Mutations in an antibody Fv against a Paenibacillus phage portal protein

The starting design, an antibody Fv, could not be placed with confidence on its target, a phage portal protein from Paenibacillus (possibly a single domain of it). All structures and binding effects described here were computed, not measured.

Target sequence: MATTDDGRPKKTATYAEYLVQTALKILNTERFQYVVYDADIGVERSEWANWEDVEIKRDIEEALTAHAEISQAEVLSMERDGQNMYLKIKLTGLAGEAELKEAIEL

Starting design: VH: EVQLVQSGAEVKKPGESLKISCKGSGYTFTPYSIGWVRQMPGKGLEWMGIINPYTGATRYSPSFQGQVTISADKSITTAYLQWSSLKASDTAMYYCARREQVFHGGFDHWGQGTLVTVSS VL: DIVMTQTPLSSPVTLGQPASISCRSSQSLVDFDGVNDLYWLQQRPGQPPRLLIYEASNRYSGVPDRFSGSGAGTDFTLKISRVEAEDVGVYYCMQNRRMSFTFGGGTKVEIK

Here is the predicted structure of the unmutated complex.
Amino acid sequence: MATTDDGRPKKTATYAEYLVQTALKILNTERFQYVVYDADIGVERSEWANWEDVEIKRDIEEALTAHAEISQAEVLSMERDGQNMYLKIKLTGLAGEAELKEAIEL
Amino acid sequence: EVQLVQSGAEVKKPGESLKISCKGSGYTFTPYSIGWVRQMPGKGLEWMGIINPYTGATRYSPSFQGQVTISADKSITTAYLQWSSLKASDTAMYYCARREQVFHGGFDHWGQGTLVTVSS
Amino acid sequence: DIVMTQTPLSSPVTLGQPASISCRSSQSLVDFDGVNDLYWLQQRPGQPPRLLIYEASNRYSGVPDRFSGSGAGTDFTLKISRVEAEDVGVYYCMQNRRMSFTFGGGTKVEIK
Repeated sequence: MATTDDGRPKKTATYAEYLVQTALKILNTERFQYVVYDADIGVERSEWANWEDVEIKRDIEEALTAHAEISQAEVLSMERDGQNMYLKIKLTGLAGEAELKEAIEL
Repeated sequence: EVQLVQSGAEVKKPGESLKISCKGSGYTFTPYSIGWVRQMPGKGLEWMGIINPYTGATRYSPSFQGQVTISADKSITTAYLQWSSLKASDTAMYYCARREQVFHGGFDHWGQGTLVTVSS
Repeated sequence: DIVMTQTPLSSPVTLGQPASISCRSSQSLVDFDGVNDLYWLQQRPGQPPRLLIYEASNRYSGVPDRFSGSGAGTDFTLKISRVEAEDVGVYYCMQNRRMSFTFGGGTKVEIK
């Protein structure tokens, strides 16, 4: 929980930091790498070079919202430049929001 | 309180190696990228590169690609800037800065600077 | 590379009077979600830089309301409504597109 209206600092950095840290873990987990895990954990990052932007966006958003703490994830911006992909993602959790900007090599 | 504390001033000779540090405290380290910025005596700011401390991924300014190495050790919440062979033209103030990327990006906290003097 | 051009290079100002600093980028700084990736920094003499304005127009925490940012796309302005002695220093604009960063050349604000 935290808002700029609760008489506290204008943002609760600890919860937002938790959301970003959680998102980074999910985005850096290859789906299907661990055969004993649920097949929905992580992303199919090894396939992204062969996918259209809409497929990558869906993979990211579905993987993130599979986590109980992340109620909504929205890829706000996706730009490719050669082997690099630049992402801006809005994360909405149970007690706050965060934004992640990340560069990914495909 | 968020702090970035840099290692102390260095006086070196051309050709020597150097590794300077930037230790973050008072916040969760890995969600925030750390950038390095050079300021030559009497000059403006120059971005050198940035590191994601969670992944270790780096991105360098074209002017500094191949000239320096940026690294981080997240277990001790520290980022590093390293030269394998210093030049006199490397004499400058070097800042680390935290990129605020959790809410709305920008270098929101800066280290105190490390003065590096390279003299022949 | 995105080139950032600041004017003026030096802005001598009488105490209590306004100052205005311009920053122009060689390419649009608007992200796909409509946000301008433009930031203003202040560097007081002998100190590290500090963040003043993020995303073109938002004051960072603890920044006095006499500082305001405006503009979009390629043209941006930092204004100080009433310059105080503590506002002496060099002001930089900075862009942050695609995890790449470029600073303007700086504008020195000083009391005349």

Numbering runs sequentially along each chain. Binder residues are marked heavy or light, and all other residues belong to the target. Each variant was built on, and compared with, the best design up to that point, called the working design.

Light F32S/E55D was predicted to improve binding and became the working design. The Fv now had a defined position, with light Ser32 in CDR-L1 grazing the target strand from Leu76 to Glu79, while light Asp55 in CDR-L2 made no consistent contact. Serine may fit against this strand more easily than phenylalanine, though neither mutation was tested alone.

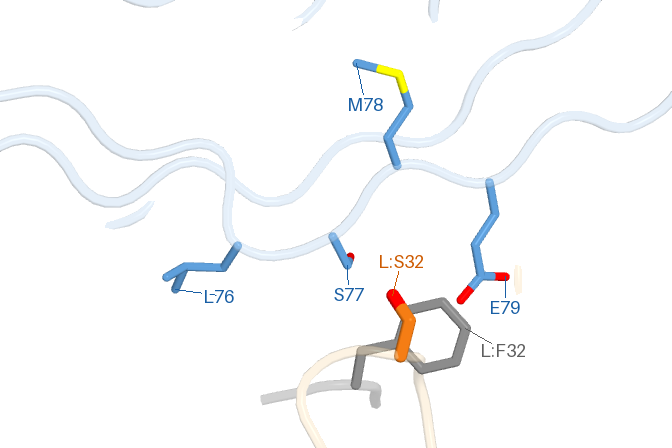
Light F32S beside target Leu76 to Glu79, with the old side chain gray, the new one orange and target residues blue. Dashes in these pictures mark polar contacts in a single prediction; some don't hold up in repeat predictions, and the text doesn't count them.

Heavy T28V/P31S, in CDR-H1, gave a predicted loss and was dropped. Heavy Thr28 had hydrogen-bonded to Glu17 on a target helix; valine, lacking a hydroxyl, bonded through its backbone. Heavy Ser31 kept proline's contact with Val20 and added a bond to the Glu17 backbone. The missing threonine hydroxyl may have outweighed that addition.

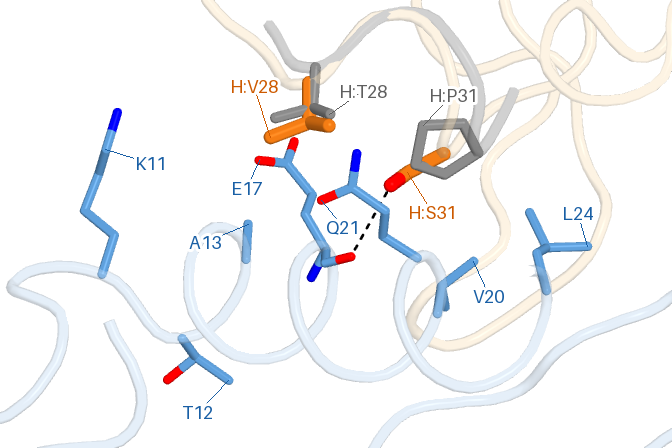
Heavy T28V/P31S with target Glu17, Val20 and Gln21.

Heavy E100D with light V35R was expected to be a stronger binder, and both mutations were kept. Light Val35 had only brushed Lys88, whereas arginine formed a salt bridge with Glu99, plausibly worth the cost of lying near the positive Lys88 and Lys101. Heavy Asp100 in CDR-H3 just reached Lys101. New hydrogen bonds also joined heavy Gln101 to the Lys101 backbone and light Asp31 to Ser77.

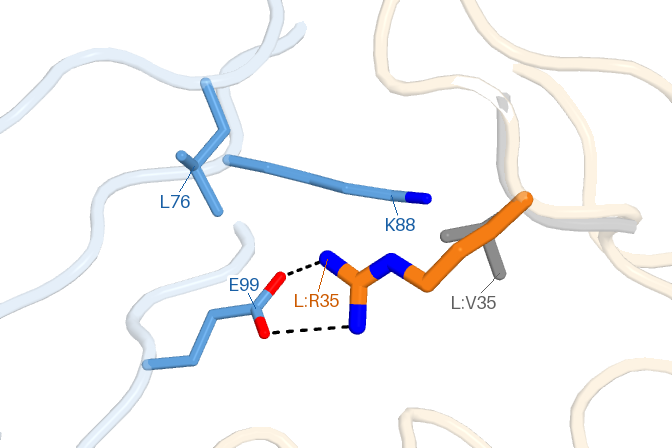
Light V35R with target Leu76, Lys88 and Glu99.

Heavy H104E with light D31L was predicted to impair binding severely, leaving no reliable placement, and was discarded. Light Asp31 had made a salt bridge with Lys88 and a hydrogen bond to Ser77, neither possible for a leucine side chain. Heavy His104 had only skimmed Lys101, so the light mutation seemed the likelier cause.

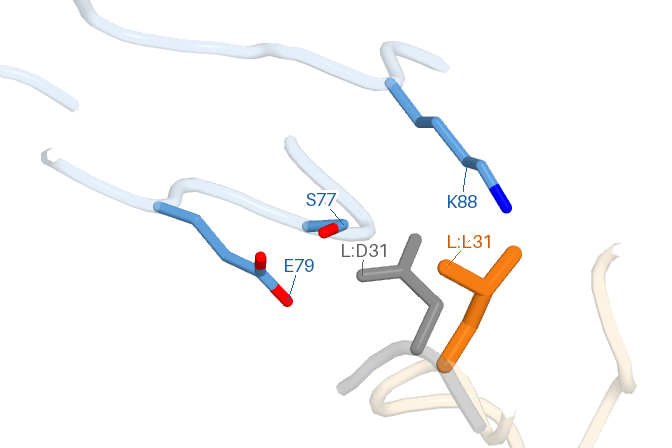
Light D31L laid onto the earlier design's pose, near target Ser77, Glu79 and Lys88.

Heavy P31A was predicted to be neutral, and the working design stayed as it was. Proline had rested against Val20, while alanine leaned on Glu17, a helical turn away. One small contact apparently substituted for the other.

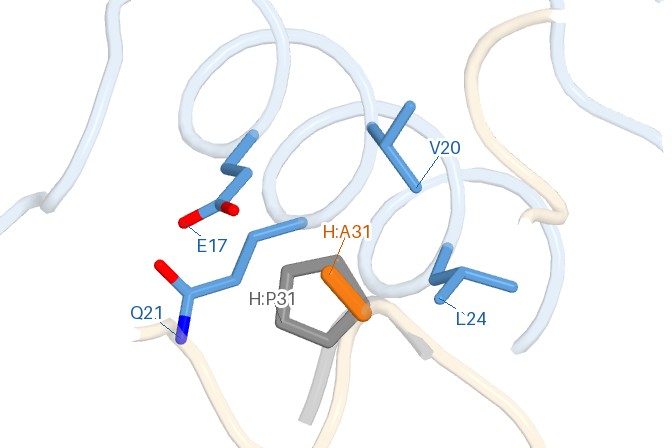
Heavy P31A with target Glu17, Val20, Gln21 and Leu24.

Heavy R59M/Q101E was predicted to be deleterious and was set aside. In CDR-H2, methionine still lay against Tyr86 but lacked the hydrogen bond made by heavy Arg59. Heavy Glu101 lost glutamine's bond to the Lys101 backbone, perhaps because a carboxylate cannot donate a hydrogen bond as an amide can. Either loss could have mattered.

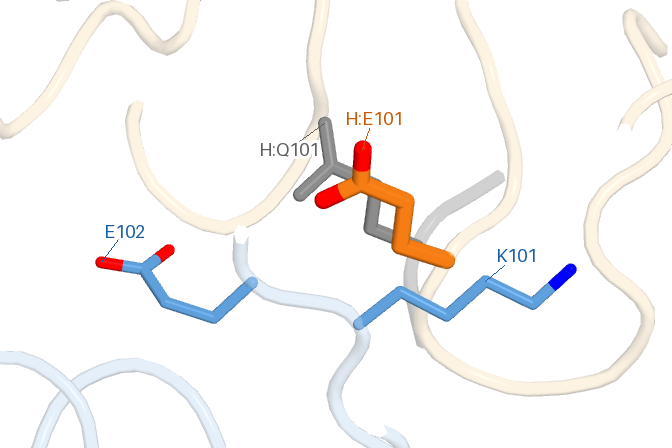
Heavy Q101E with target Lys101 and Glu102.

Heavy P31R with light S32L brought a large predicted loss and was not kept. Heavy Pro31 had touched Val20 and light Ser32 had hydrogen-bonded to Ser77, but the variant could not be positioned reliably. Both mutations put longer side chains close to the target, so crowding at either site was plausible.

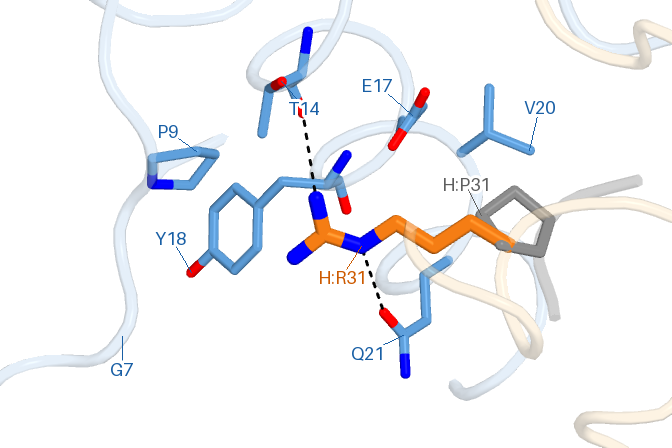
Heavy P31R with target Thr14, Glu17, Tyr18, Val20 and Gln21.

Heavy R99Y was predicted to be beneficial and entered the working design. In CDR-H3, arginine had made only glancing contact with Lys101, whereas tyrosine packed against it. An uncharged ring probably suits the lysine's hydrocarbon stem better than another positive side chain does. Heavy Gln101 also settled against Lys101, and light Ser32 against Glu79.

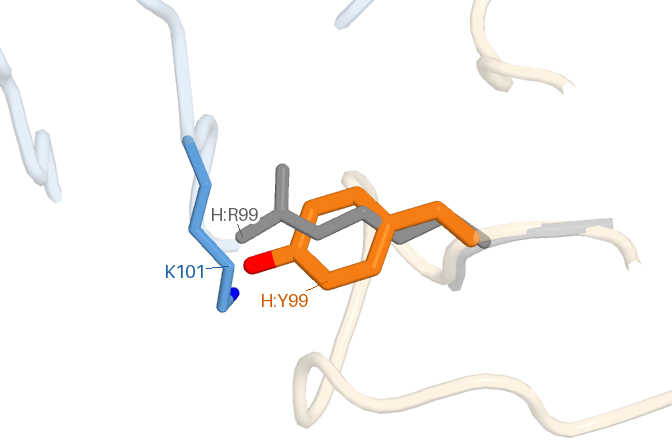
Heavy R99Y with target Lys101.

Heavy R59L with light S32H was expected to be a much weaker binder and was dropped. Leucine touched Ala103 in place of arginine's bond and packing with Tyr86. Histidine lay against Ser77 without serine's hydrogen bonds to Ser77 and Glu79. Heavy Gln101 also lost its hold on Lys101, suggesting a wider shift of the interface.

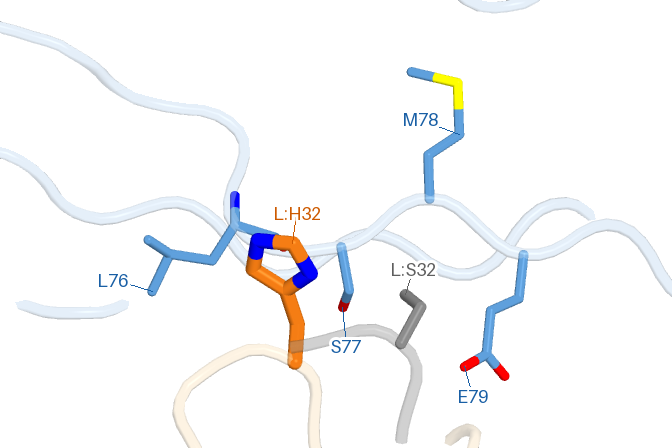
Light S32H beside target Leu76 to Glu79.

For heavy T30Y/H104Y, the prediction was a large loss, and neither mutation was retained. Heavy Thr30 had hydrogen-bonded to Gln21, which tyrosine merely grazed, while heavy position 104 stayed in marginal contact with Lys101. The lost bond may have contributed, but the contacts did not explain so large an effect.

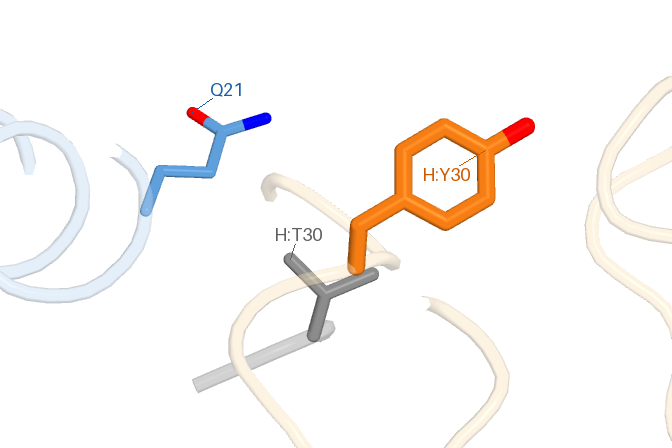
Heavy T30Y with target Gln21.

Light R98H, in CDR-L3, left predicted binding about the same and was not adopted. Arginine's salt bridge with Glu79 gave way to a hydrogen bond and packing with that residue, and contact with Tyr86 persisted. A polar side chain reaching both partners appeared sufficient.

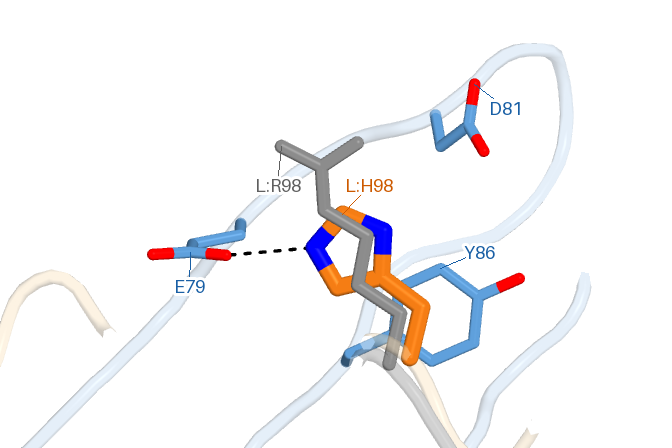
Light R98H with target Glu79, Asp81 and Tyr86.

Heavy P31L with light R35D was predicted to be strongly deleterious and was discarded. Leucine touched Glu17, Val20 and Gln21 as proline had, but neighboring heavy Thr28 and heavy Thr30 lost their hydrogen bonds to the helix, possibly displaced by its bulk. The charge reversal at light position 35 traded a salt bridge with Glu99 for one with Lys88.

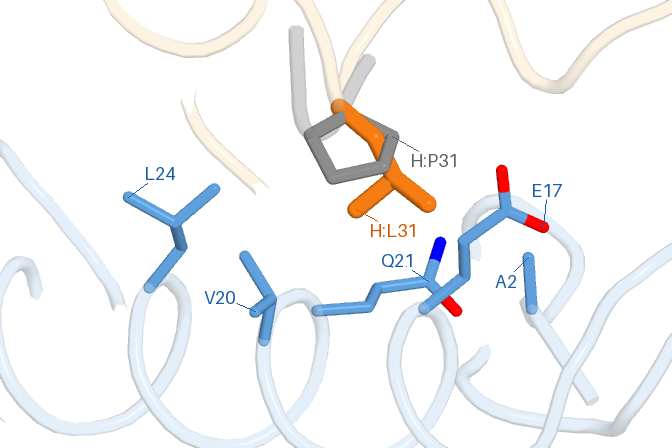
Heavy P31L with target Glu17, Val20, Gln21 and Leu24.

Heavy F103Q with light M99I was predicted to impair binding greatly, so the working design stood. Heavy Phe103 had packed against Ala16 and bonded through its backbone to Lys101; glutamine only skimmed Ala16 and Glu99. Light Ile99 kept methionine's contact with Glu102 but not Ala103. Losing a residue that spanned helix and strand may have been the greater cost.

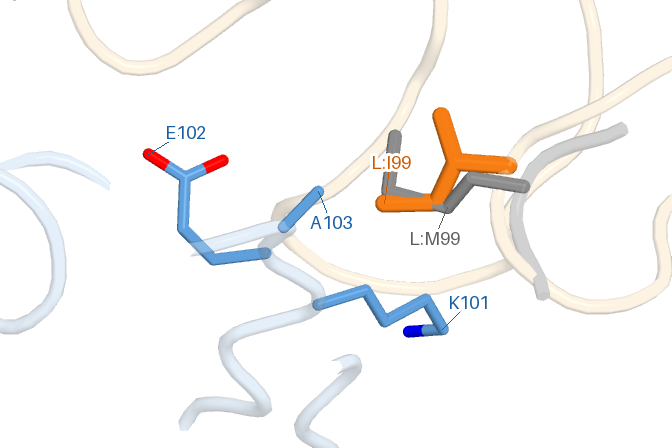
Light M99I with target Lys101, Glu102 and Ala103.

Heavy G26R/N52G was expected to be a weaker binder and was set aside. Neither side chain at heavy position 26 engaged the target consistently, while glycine in CDR-H2 removed the hydrogen bond from heavy Asn52 to Glu102. That loss, or altered loop flexibility from removing one glycine and adding another, could account for the result.

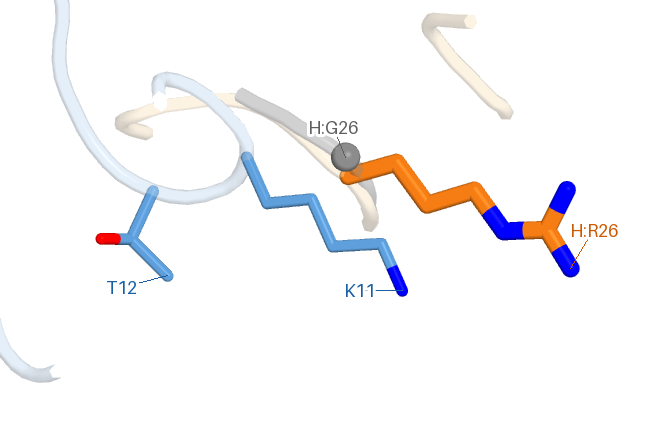
Heavy G26R with target Lys11 and Thr12.

Light R98P/M99F produced a large predicted loss and was not carried forward. Both new residues lay against Tyr86, but proline gave up the salt bridge with Glu79, and phenylalanine kept Ala103 while losing Glu102. Unlike histidine, proline offered Glu79 no polar partner, and it may also have distorted CDR-L3.

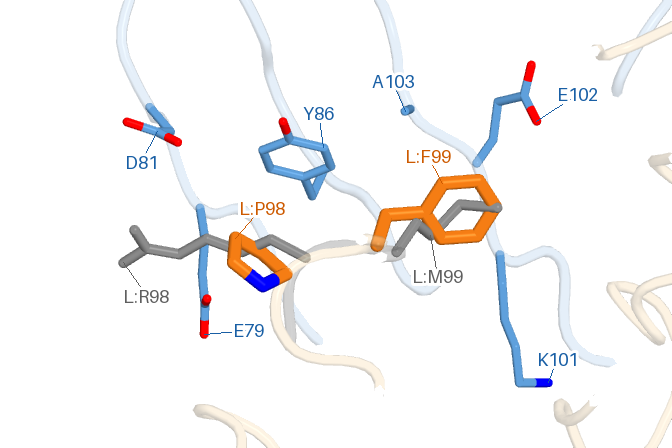
Light R98P/M99F with target Glu79, Tyr86, Glu102 and Ala103.

Heavy P31A/A57F gave a predicted gain and was kept. Heavy Ala57 in CDR-H2 had made no lasting contact, whereas phenylalanine reached Asn84 and Ala103. Heavy Ala31 touched only Glu17, and because P31A alone had been neutral in an earlier design, the new ring probably supplied the benefit. The gain came despite the loss of the bond from heavy Asn52 to Glu102, suggesting that this bond was dispensable.

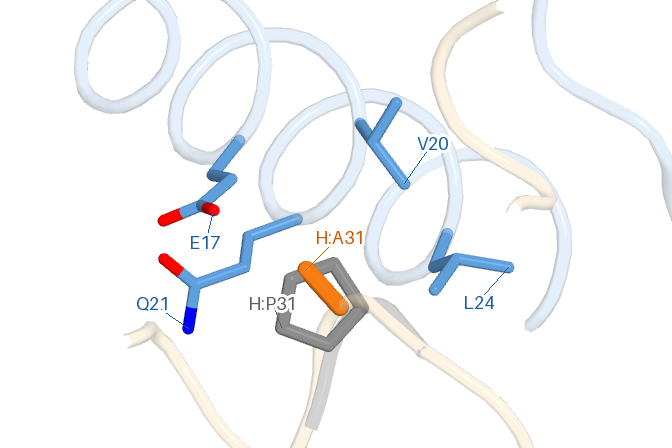
Heavy P31A with target Glu17, Val20, Gln21 and Leu24.

The best design overall carried heavy P31A/A57F/R99Y/E100D and light F32S/V35R/E55D. It had a confidently modelled interface and was expected to be a far stronger binder than the start.

Final design: VH: EVQLVQSGAEVKKPGESLKISCKGSGYTFTAYSIGWVRQMPGKGLEWMGIINPYTGFTRYSPSFQGQVTISADKSITTAYLQWSSLKASDTAMYYCARYDQVFHGGFDHWGQGTLVTVSS VL: DIVMTQTPLSSPVTLGQPASISCRSSQSLVDSDGRNDLYWLQQRPGQPPRLLIYDASNRYSGVPDRFSGSGAGTDFTLKISRVEAEDVGVYYCMQNRRMSFTFGGGTKVEIK

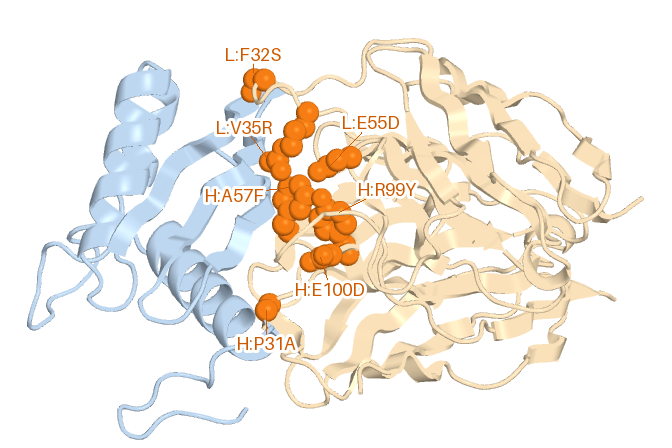
The whole final complex, with the target pale blue, the binder pale orange and side chains that differ from the start as orange spheres.

Taken together, the predictions favored a binder that held both the target's helix and its strands. Along the helix, they favored threonines at heavy 28 and 30 to hydrogen-bond with Glu17 and Gln21, a compact residue at heavy 31, and hydrophobic heavy Val102 and heavy Phe103 over Ala13, Ala16 and Val20. On the strands, they favored aromatic rings at heavy 99 and probably heavy 57, glutamine at heavy 101 against Lys101, and arginine at heavy 59 for Asp81 and Tyr86.

The preferred light-chain contacts were mostly polar: aspartate at light 31 for Lys88, serine at light 32 for Ser77 and Glu79, arginine at light 35 for Glu99, and arginine or histidine at light 98 for Glu79. The predictions disfavored bulk at heavy 31 or light 32, charge reversal at light 35, and nonpolar replacements for hydrogen-bonding or salt-bridging side chains, although these cautions all rested on mutations made in pairs.